User: The target is a DUF1027 domain-containing protein from the Terrabacteria group.

Target sequence: MIIETEVGSFEIVKNYRDAFDITKFVERYVDVAFDRYTYIVGDMASDILRLRGFSQDPKGVNGYKKIPDYINESCNHNCPFYVLKRIKKEQVKV

Starting nanobody, numbered sequentially along the chain: QVQLQESGGGLVQAGGSLRLSCAASGSNLSNHPMGWYRQAPGKEREFVAGISSKGYKIYADSVKGRFTISRDNAKNTVYLQMNSLKPEDTAVYYCAVKGDPGASLMALVGLGNLYWGQGTQVTVSS

Folding the sequences together gives this model.
């Protein structure tokens, strides 16, 4: 599934227990915090949506291969969560 | 009582374009999520695209970058612009609305609690 919003276009890679709410996602999105990340994970571990960005570089400190470990640490008792992958990130020279 | 009427289907060659319209009557649907679905012969009906009351959009992977959903609330109408059509897009296309106002956009992906139009045939020749 592909979503289009004012903060970007994303593929829904995972939507565990129907966690994804597009309105709440857009409300929580902060450009300076997330624009640089290819992956965004949302979780409901505390009944409040929390977003975290992960990079496309699998070997980075925030590499996308760390997403499973983050989920295991943050989503005790199978909390609802989702994983988004950014599509058509503009390649604009500054 | 809501009535949905699709139009704009037809025969088109591969690579061509069509624009489908879904006119609603009997109720103002501006606060409802609405979607397009399709059913090829012998296959299950599948989700194609959806639009929320706020204009957020969701697409099936198979139509990404080729189809665009939009709405005109003043006309109580939803559109599907279909570009770069492929023979695999051949199907009856259905417009639908979720019965609950303010339902989640993601709720359109499930086929439950939908009010359906009559459908319009789209045939893409190779």
């Amino acid at each position: 599934m592909i979503i289009e919003t004012e903060v970007g276009s994303f593929e829904i890679v995972k939507n565990y227990r129907d966690a994804f709410d597009i309105t709440k996602f857009v409300e929580r999105y902060v450009d300076v915090a997330f624009d640089r990340y290819t992956y965004i994970v949302g979780d409901m571990a505390s009944d409040i949506l929390r977003l975290r960005g992960f990079s496309q570089d699998p070997k980075g400190v925030n590499g996308y291969k760390k997403i499973p470990d983050y989920i295991n640490e943050s989503c005790n008792h199978n909390c609802p969560f989702y994983v988004l992958k950014r599509i058509k990130k503009e390649q604009v020279k500054v | 009582q809501v009535q949905l009427q699709e139009s704009g289907g037809g025969l088109v060659q591969a690579g061509g374009s069509l624009r489908l319209s879904c006119a609603a009557s009997g109720s103002n649907l501006s606060n409802h999520p609405m979607g397009w679905y399709r059913q090829a012969p012998g296959k299950e009906r599948e989700f194609v695209a959806g639009i929320s009351s706020k204009g957020y959009k969701i697409y099936a992977d198979s139509v990404k970058g080729r189809f665009t959903i939009s709405r005109d609330n003043a006309k109580n109408t939803v559109y599907l612009q279909m570009n770069s059509l492929k023979p695999e897009d051949t199907a009856v296309y259905y417009c639908a609305v979720k019965g609950d106002p303010g339902a989640s956009l993601m709720a359109l992906v499930g086929l439950g609690n939908l009010y359906w139009g009559q459908g319009t045939q789209v045939t893409v020749s190779s």

Advisor: All structures and binding effects here come from a model's predictions, not from measurements.

User: What does the first trial, L105I in the binder's CDR3, do?

Advisor: It is predicted to be harmless, with no real gain, so the starting design remains the parent, the design each trial builds on. Leucine and isoleucine both rest against the target's I22. The two are equally large and hydrophobic, and the different branching seems to matter little.

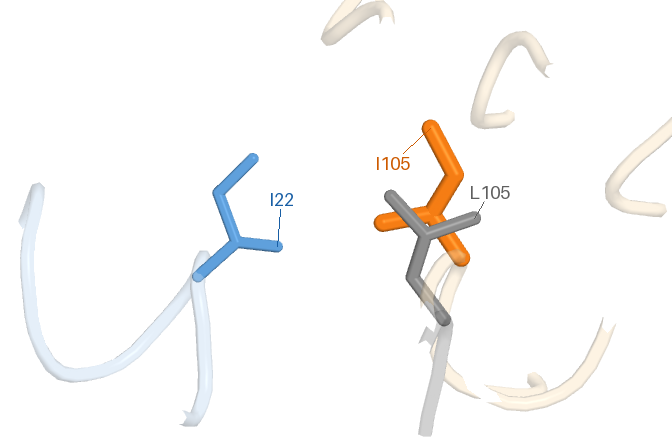
L105I beside the target's I22, with the old side chain gray, the new one orange and target residues blue. Here and below, any dashes link polar atoms that lie close in one sampled model; a bond that most other predictions lack is treated as absent in the text.

User: What about Y56R/Y59F/L105I?

Advisor: This variant underperforms in silico and is dropped. In the parent's CDR2, Y56 lies against the target's T5, I22, T23 and V26, while Y59 touches the target's E4 and forms a backbone hydrogen bond with its I2. The variant has no reliable docked position. L105I is tolerated alone, so suspicion falls on the CDR2 swaps, perhaps on putting a charge against a largely nonpolar patch.

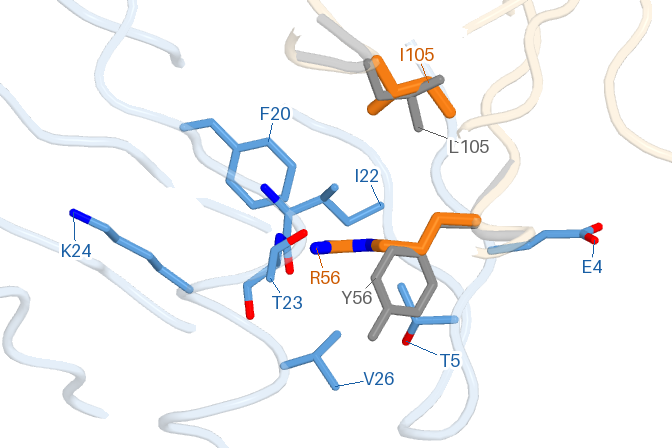
Y56R and L105I overlaid on the parent's pose, near the target's T5, I22, T23 and V26.

User: And S104D, in CDR3?

Advisor: Predicted affinity increases, and this becomes the parent. The serine has no consistent contact, whereas D104 touches the target's D21 and hydrogen-bonds to the backbone of its I22 and T23, with a further bond to T23 itself. A carboxylate is a good acceptor for backbone NH groups at the start of a helix, which probably outweighs the nearby negative charge of D21.

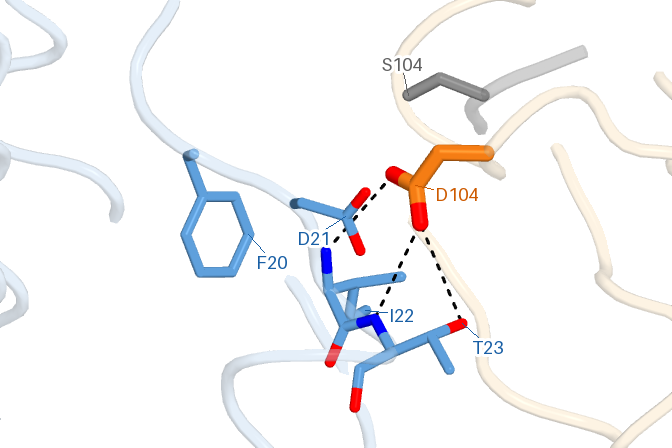
S104D with the target's D21, I22 and T23.

User: How does Y56K fare?

Advisor: Predicted affinity decreases sharply, so the parent stays. Its Y56 now covers the target's T5, E6, I22 and V26, but with lysine the model cannot place the binder with confidence. Although E6 offers an opposite charge, a thin, flexible chain apparently cannot replace the broad ring.

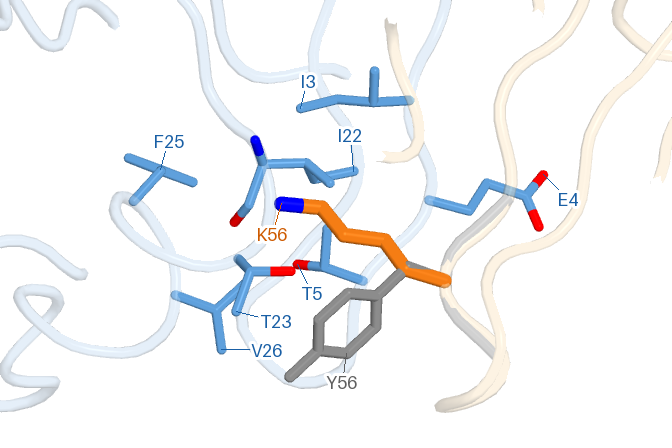
Y56K overlaid on the parent's pose, near the target's T5, I22 and V26.

User: What happens with Y56I/K57N/L105F?

Advisor: The combination is predicted to be very harmful and is discarded. It removes the ring at binder position 56, enlarges the side chain facing the target's I22, and changes K57, which bonds backbone to backbone with the target's E4. No dependable complex emerges. Losing the ring is a plausible cause, but the three effects cannot be separated.

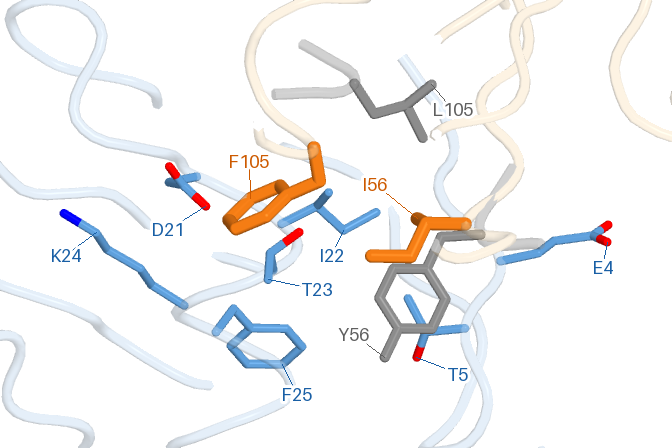
Y56I and L105F overlaid on the parent's pose, near the target's T5, I22 and T23.

User: Next is Y56L/Y59F/V109K.

Advisor: It underperforms the parent in silico and is not kept. The binder's placement becomes uncertain. Leucine keeps position 56 hydrophobic but offers less surface, phenylalanine removes the hydroxyl from Y59, and lysine puts a charge where V109 in CDR3 meets the target's M1. Any of these could contribute.

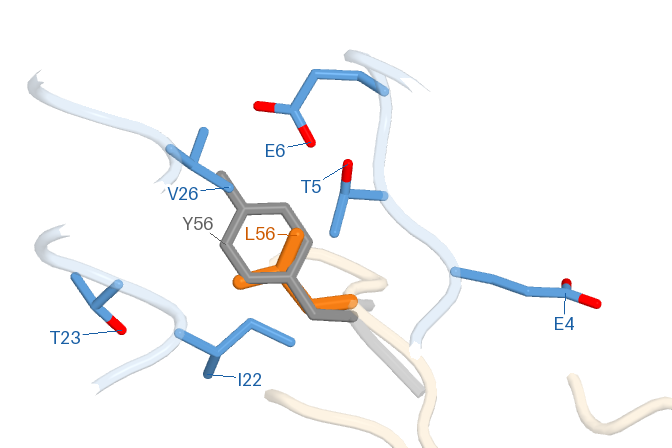
Y56L with the target's T5, E6, I22 and V26.

User: What does I58R do in CDR2?

Advisor: This swap is predicted to be severely harmful, and the parent is unchanged. I58 nestles against the target's M1 and I3, both hydrophobic, and the arginine variant has no trustworthy binding mode. A long, charged side chain is probably costly to bury there, and might also disturb the backbone bonds on either side.

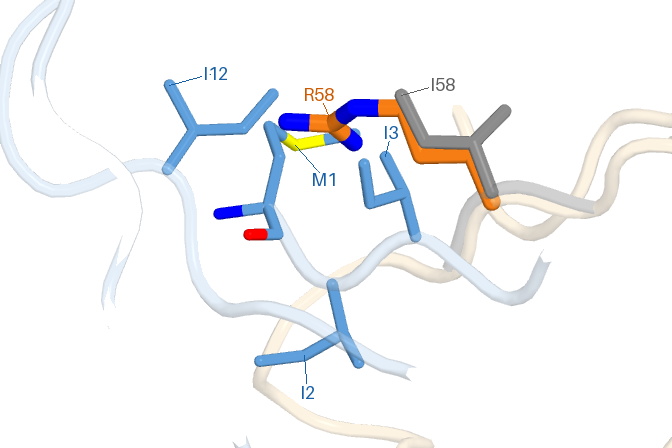
I58R overlaid on the parent's pose, near the target's M1 and I3.

User: And Y56W?

Advisor: Tryptophan outperforms tyrosine in silico, so the parent now carries Y56W/S104D. W56 keeps the contacts with the target's T5, E6, I22 and V26 and adds T23. The binder's M106, which starts out against the target's I12 and F20, also reaches I22. The larger ring system seems to cover this patch more fully.

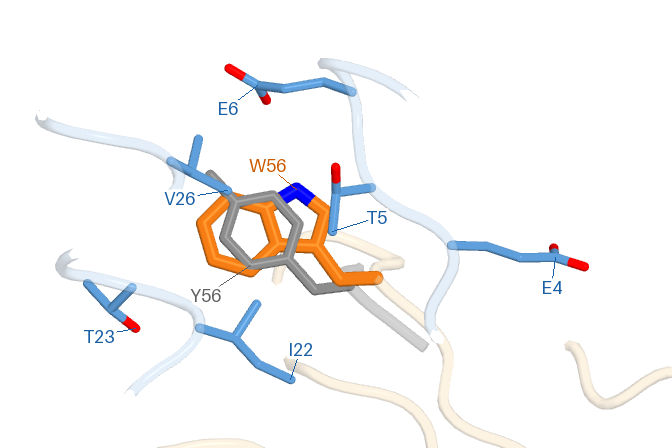
Y56W with the target's T5, E6, I22, T23 and V26.

User: What comes of L114A, in CDR3?

Advisor: Predicted affinity is essentially unchanged, and the swap is not adopted. Neither leucine nor alanine makes lasting contact with the target, so trimming this side chain removes nothing from the interface.

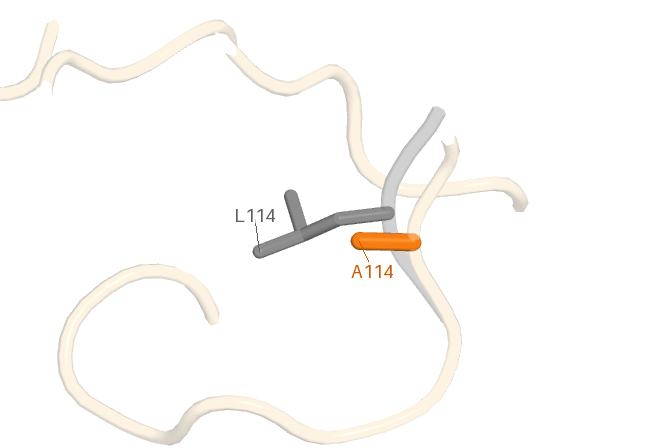
L114A, with no target residue near enough to show.

User: How about N28T/G102R/V109L?

Advisor: Together they are predicted to be harmless but no better, so the parent stands. Binder positions 28 in CDR1 and 102 in CDR3 do not engage the target before or after. L109 touches the target's M1 just as valine does. The binder's K57 gains a contact with the target's E4, to no evident benefit.

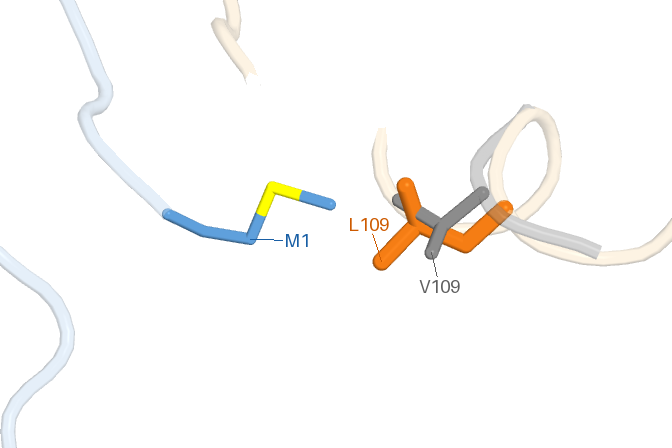
V109L, from the combined variant, beside the target's M1.

User: And V109L by itself?

Advisor: It performs on a par with the parent in silico and is left out. The contact with the target's M1 persists, so either aliphatic side chain seems adequate, and the extra carbon brings no new partner.

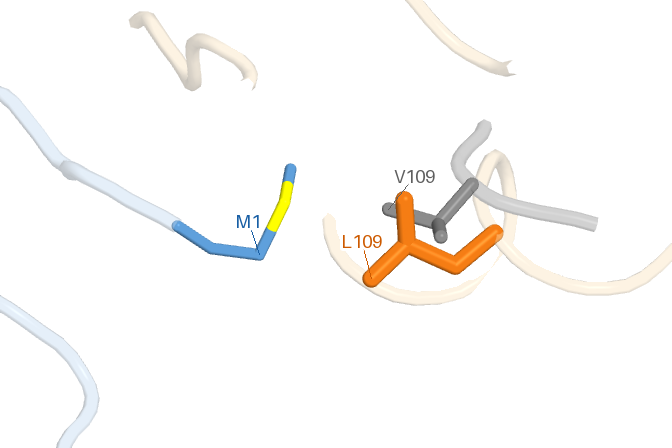
V109L alone beside the target's M1.

User: What is the result of W56F/I58L/V109W?

Advisor: Predicted affinity decreases steeply, and the variant is rejected. The model finds no convincing way to dock it. Phenylalanine keeps a ring at binder position 56, but a smaller one with no polar group. The other two swaps reshape the surface facing the target's M1, where tryptophan may be too bulky. This trial cannot say which matters most.

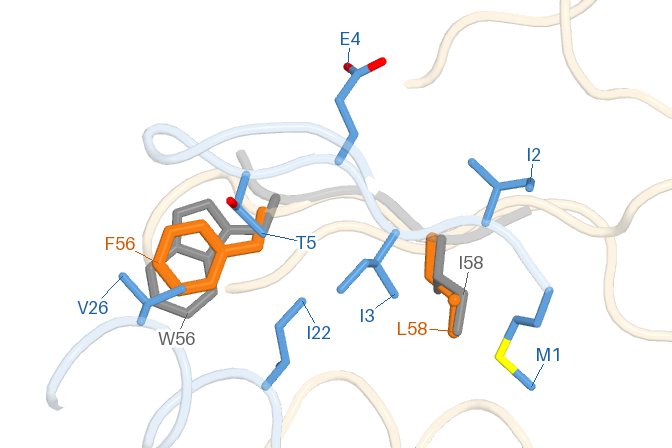
W56F and I58L with the target's M1, I3, T5, I22 and V26.

User: What about I58T/D104A/L105I?

Advisor: This set underperforms badly in silico, leaving the parent in place. No well-defined complex is predicted. Alanine cannot make the side-chain hydrogen bonds that D104 forms with the target's I22 and T23, and threonine brings a hydroxyl toward its nonpolar M1 and I3. These two are likelier causes than L105I, which is neutral alone in the starting design.

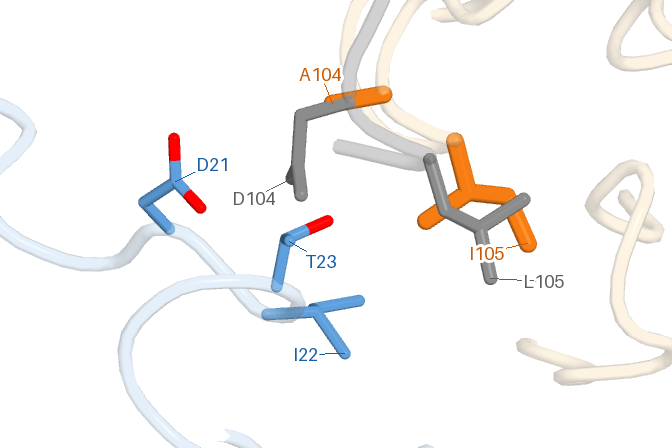
D104A and L105I overlaid on the parent's pose, near the target's D21, I22 and T23.

User: How does W56Y/I58L/V109L compare?

Advisor: It is predicted to be harmless overall, without improving on the parent, which stays. Y56 gives up the target's T23, L58 keeps the target's M1 but loses I3, and L109 still touches M1. The contacts do not explain why these losses cost so little. Since I58L is tolerated here, W56F or V109W looks more responsible for the drop with W56F/I58L/V109W.

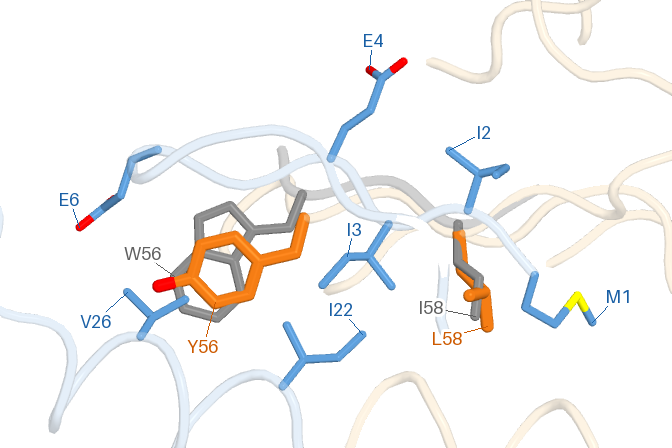
W56Y and I58L with the target's M1, I3, E6, I22 and V26.

User: What does N28T do on its own?

Advisor: Predicted affinity holds steady, and the swap is not carried forward. Both small polar side chains at this CDR1 position stay clear of the target.

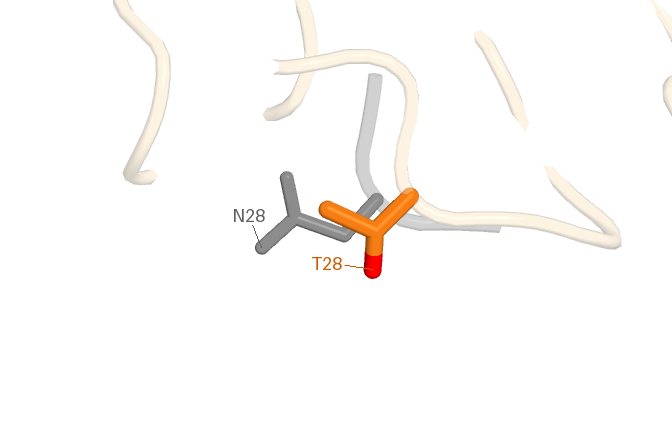
N28T, with no target residue close enough to draw.

User: And K57A/Y59F/D104H?

Advisor: These swaps are predicted to be strongly harmful and are set aside. The binder no longer has a credible docked pose. K57 and Y59 bond to the target's E4 and I2 through the backbone, which alanine and phenylalanine could in principle still do. Histidine is a bulkier, poorer substitute for the carboxylate beside the target's I22 and T23, making it a suspect, though not an isolated one.

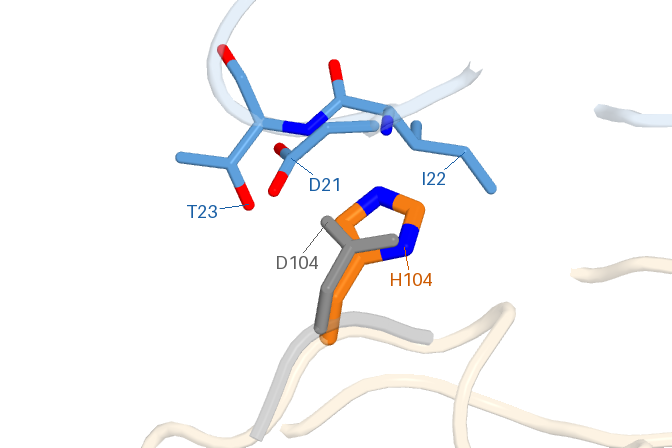
D104H overlaid on the parent's pose, near the target's D21, I22 and T23.

User: What happens with L29I, in CDR1?

Advisor: It ties with the parent in silico, so leucine stays. Neither isomer has a stable contact with the target, which fits the indifference seen at the neighboring position 28.

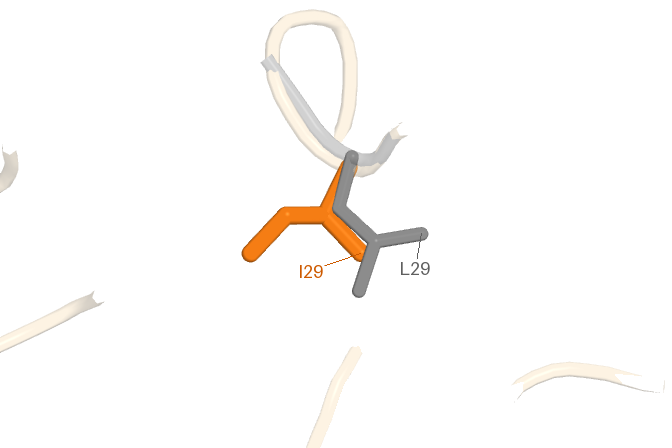
L29I, with no target residue within drawing range.

User: How does W56G/I58V/Y59F do?

Advisor: There is a large decrease in predicted affinity, and the parent is retained. The model cannot settle on a complex. Glycine removes the whole side chain that covers the target's T5, E6, I22, T23 and V26, and valine shortens the one against its M1 and I3. Y59F again appears only alongside other swaps, so its own effect is unknown.

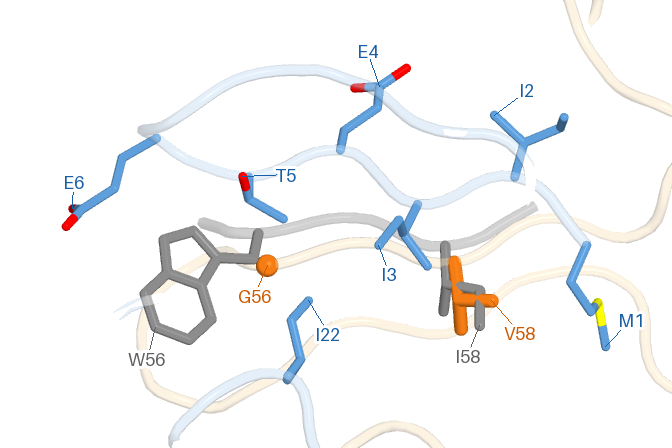
W56G and I58V with the target's M1, I3, T5, E6 and I22.

User: What about S53G/G55L/I58L, all in CDR2?

Advisor: The trio is predicted to be helpful and becomes the parent. Binder positions 53 and 55 make no regular target contact before or after. L58 keeps the target's M1 but not I3, and the binder's V109 loses touch with M1. The contacts therefore do not account for the gain. A change in the loop's preferred shape is possible, but no single swap can be credited.

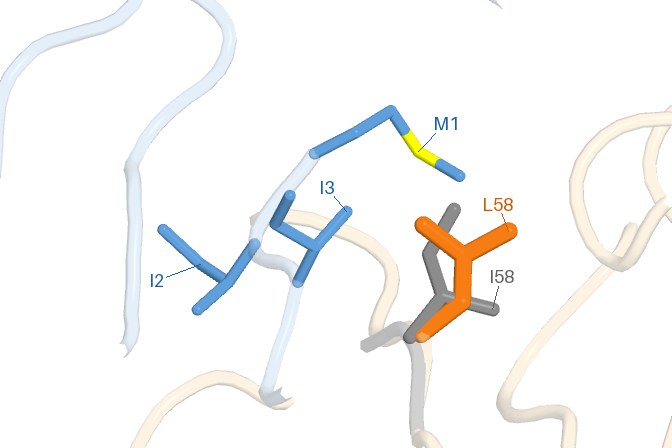
I58L with the target's M1, I2 and I3.

User: Which design is best overall?

Advisor: The one carrying S53G/G55L/Y56W/I58L/S104D. It far outperforms the starting design in silico, and its interface is predicted with confidence.

Final sequence: QVQLQESGGGLVQAGGSLRLSCAASGSNLSNHPMGWYRQAPGKEREFVAGISGKLWKLYADSVKGRFTISRDNAKNTVYLQMNSLKPEDTAVYYCAVKGDPGADLMALVGLGNLYWGQGTQVTVSS

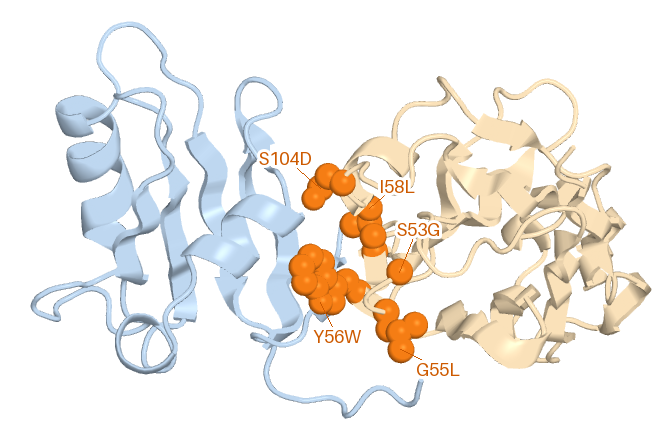
The whole final complex, with the target pale blue, the binder pale orange and the side chains that differ from the start as orange spheres.

User: What does this target want from a binder?

Advisor: The predictions favor a binder that pairs with the target's N-terminal strand and covers the neighboring surface around its I22. Binder residues K57 and Y59 supply backbone hydrogen bonds to the target's E4 and I2. In the framework, F47 and D61 engage the target's M1, and K64 its I2, though none of these three is varied.

Binder position 56 does best with a large aromatic side chain: tryptophan is favored and tyrosine is workable. Position 58 suits isoleucine or leucine against the target's M1. Aspartate is preferred at position 104, where it hydrogen-bonds to the target's I22 and T23 despite the nearby D21. Leucine or isoleucine at 105, together with M106, provides hydrophobic cover for the target's I22, with M106 also reaching I12 and F20. Position 109 accepts valine or leucine, and G53 and L55 are favored only as a set with L58.

The clearest things to avoid are lysine at binder position 56 and arginine at 58, each predicted to be very harmful alone. Other replacements for tyrosine or tryptophan at 56, alanine or histidine at 104, and lysine or tryptophan at 109 look risky, but appear only in combinations. The swaps tried at 28, 29, 102 and 114, which make no steady contact with the target, offer no predicted gain.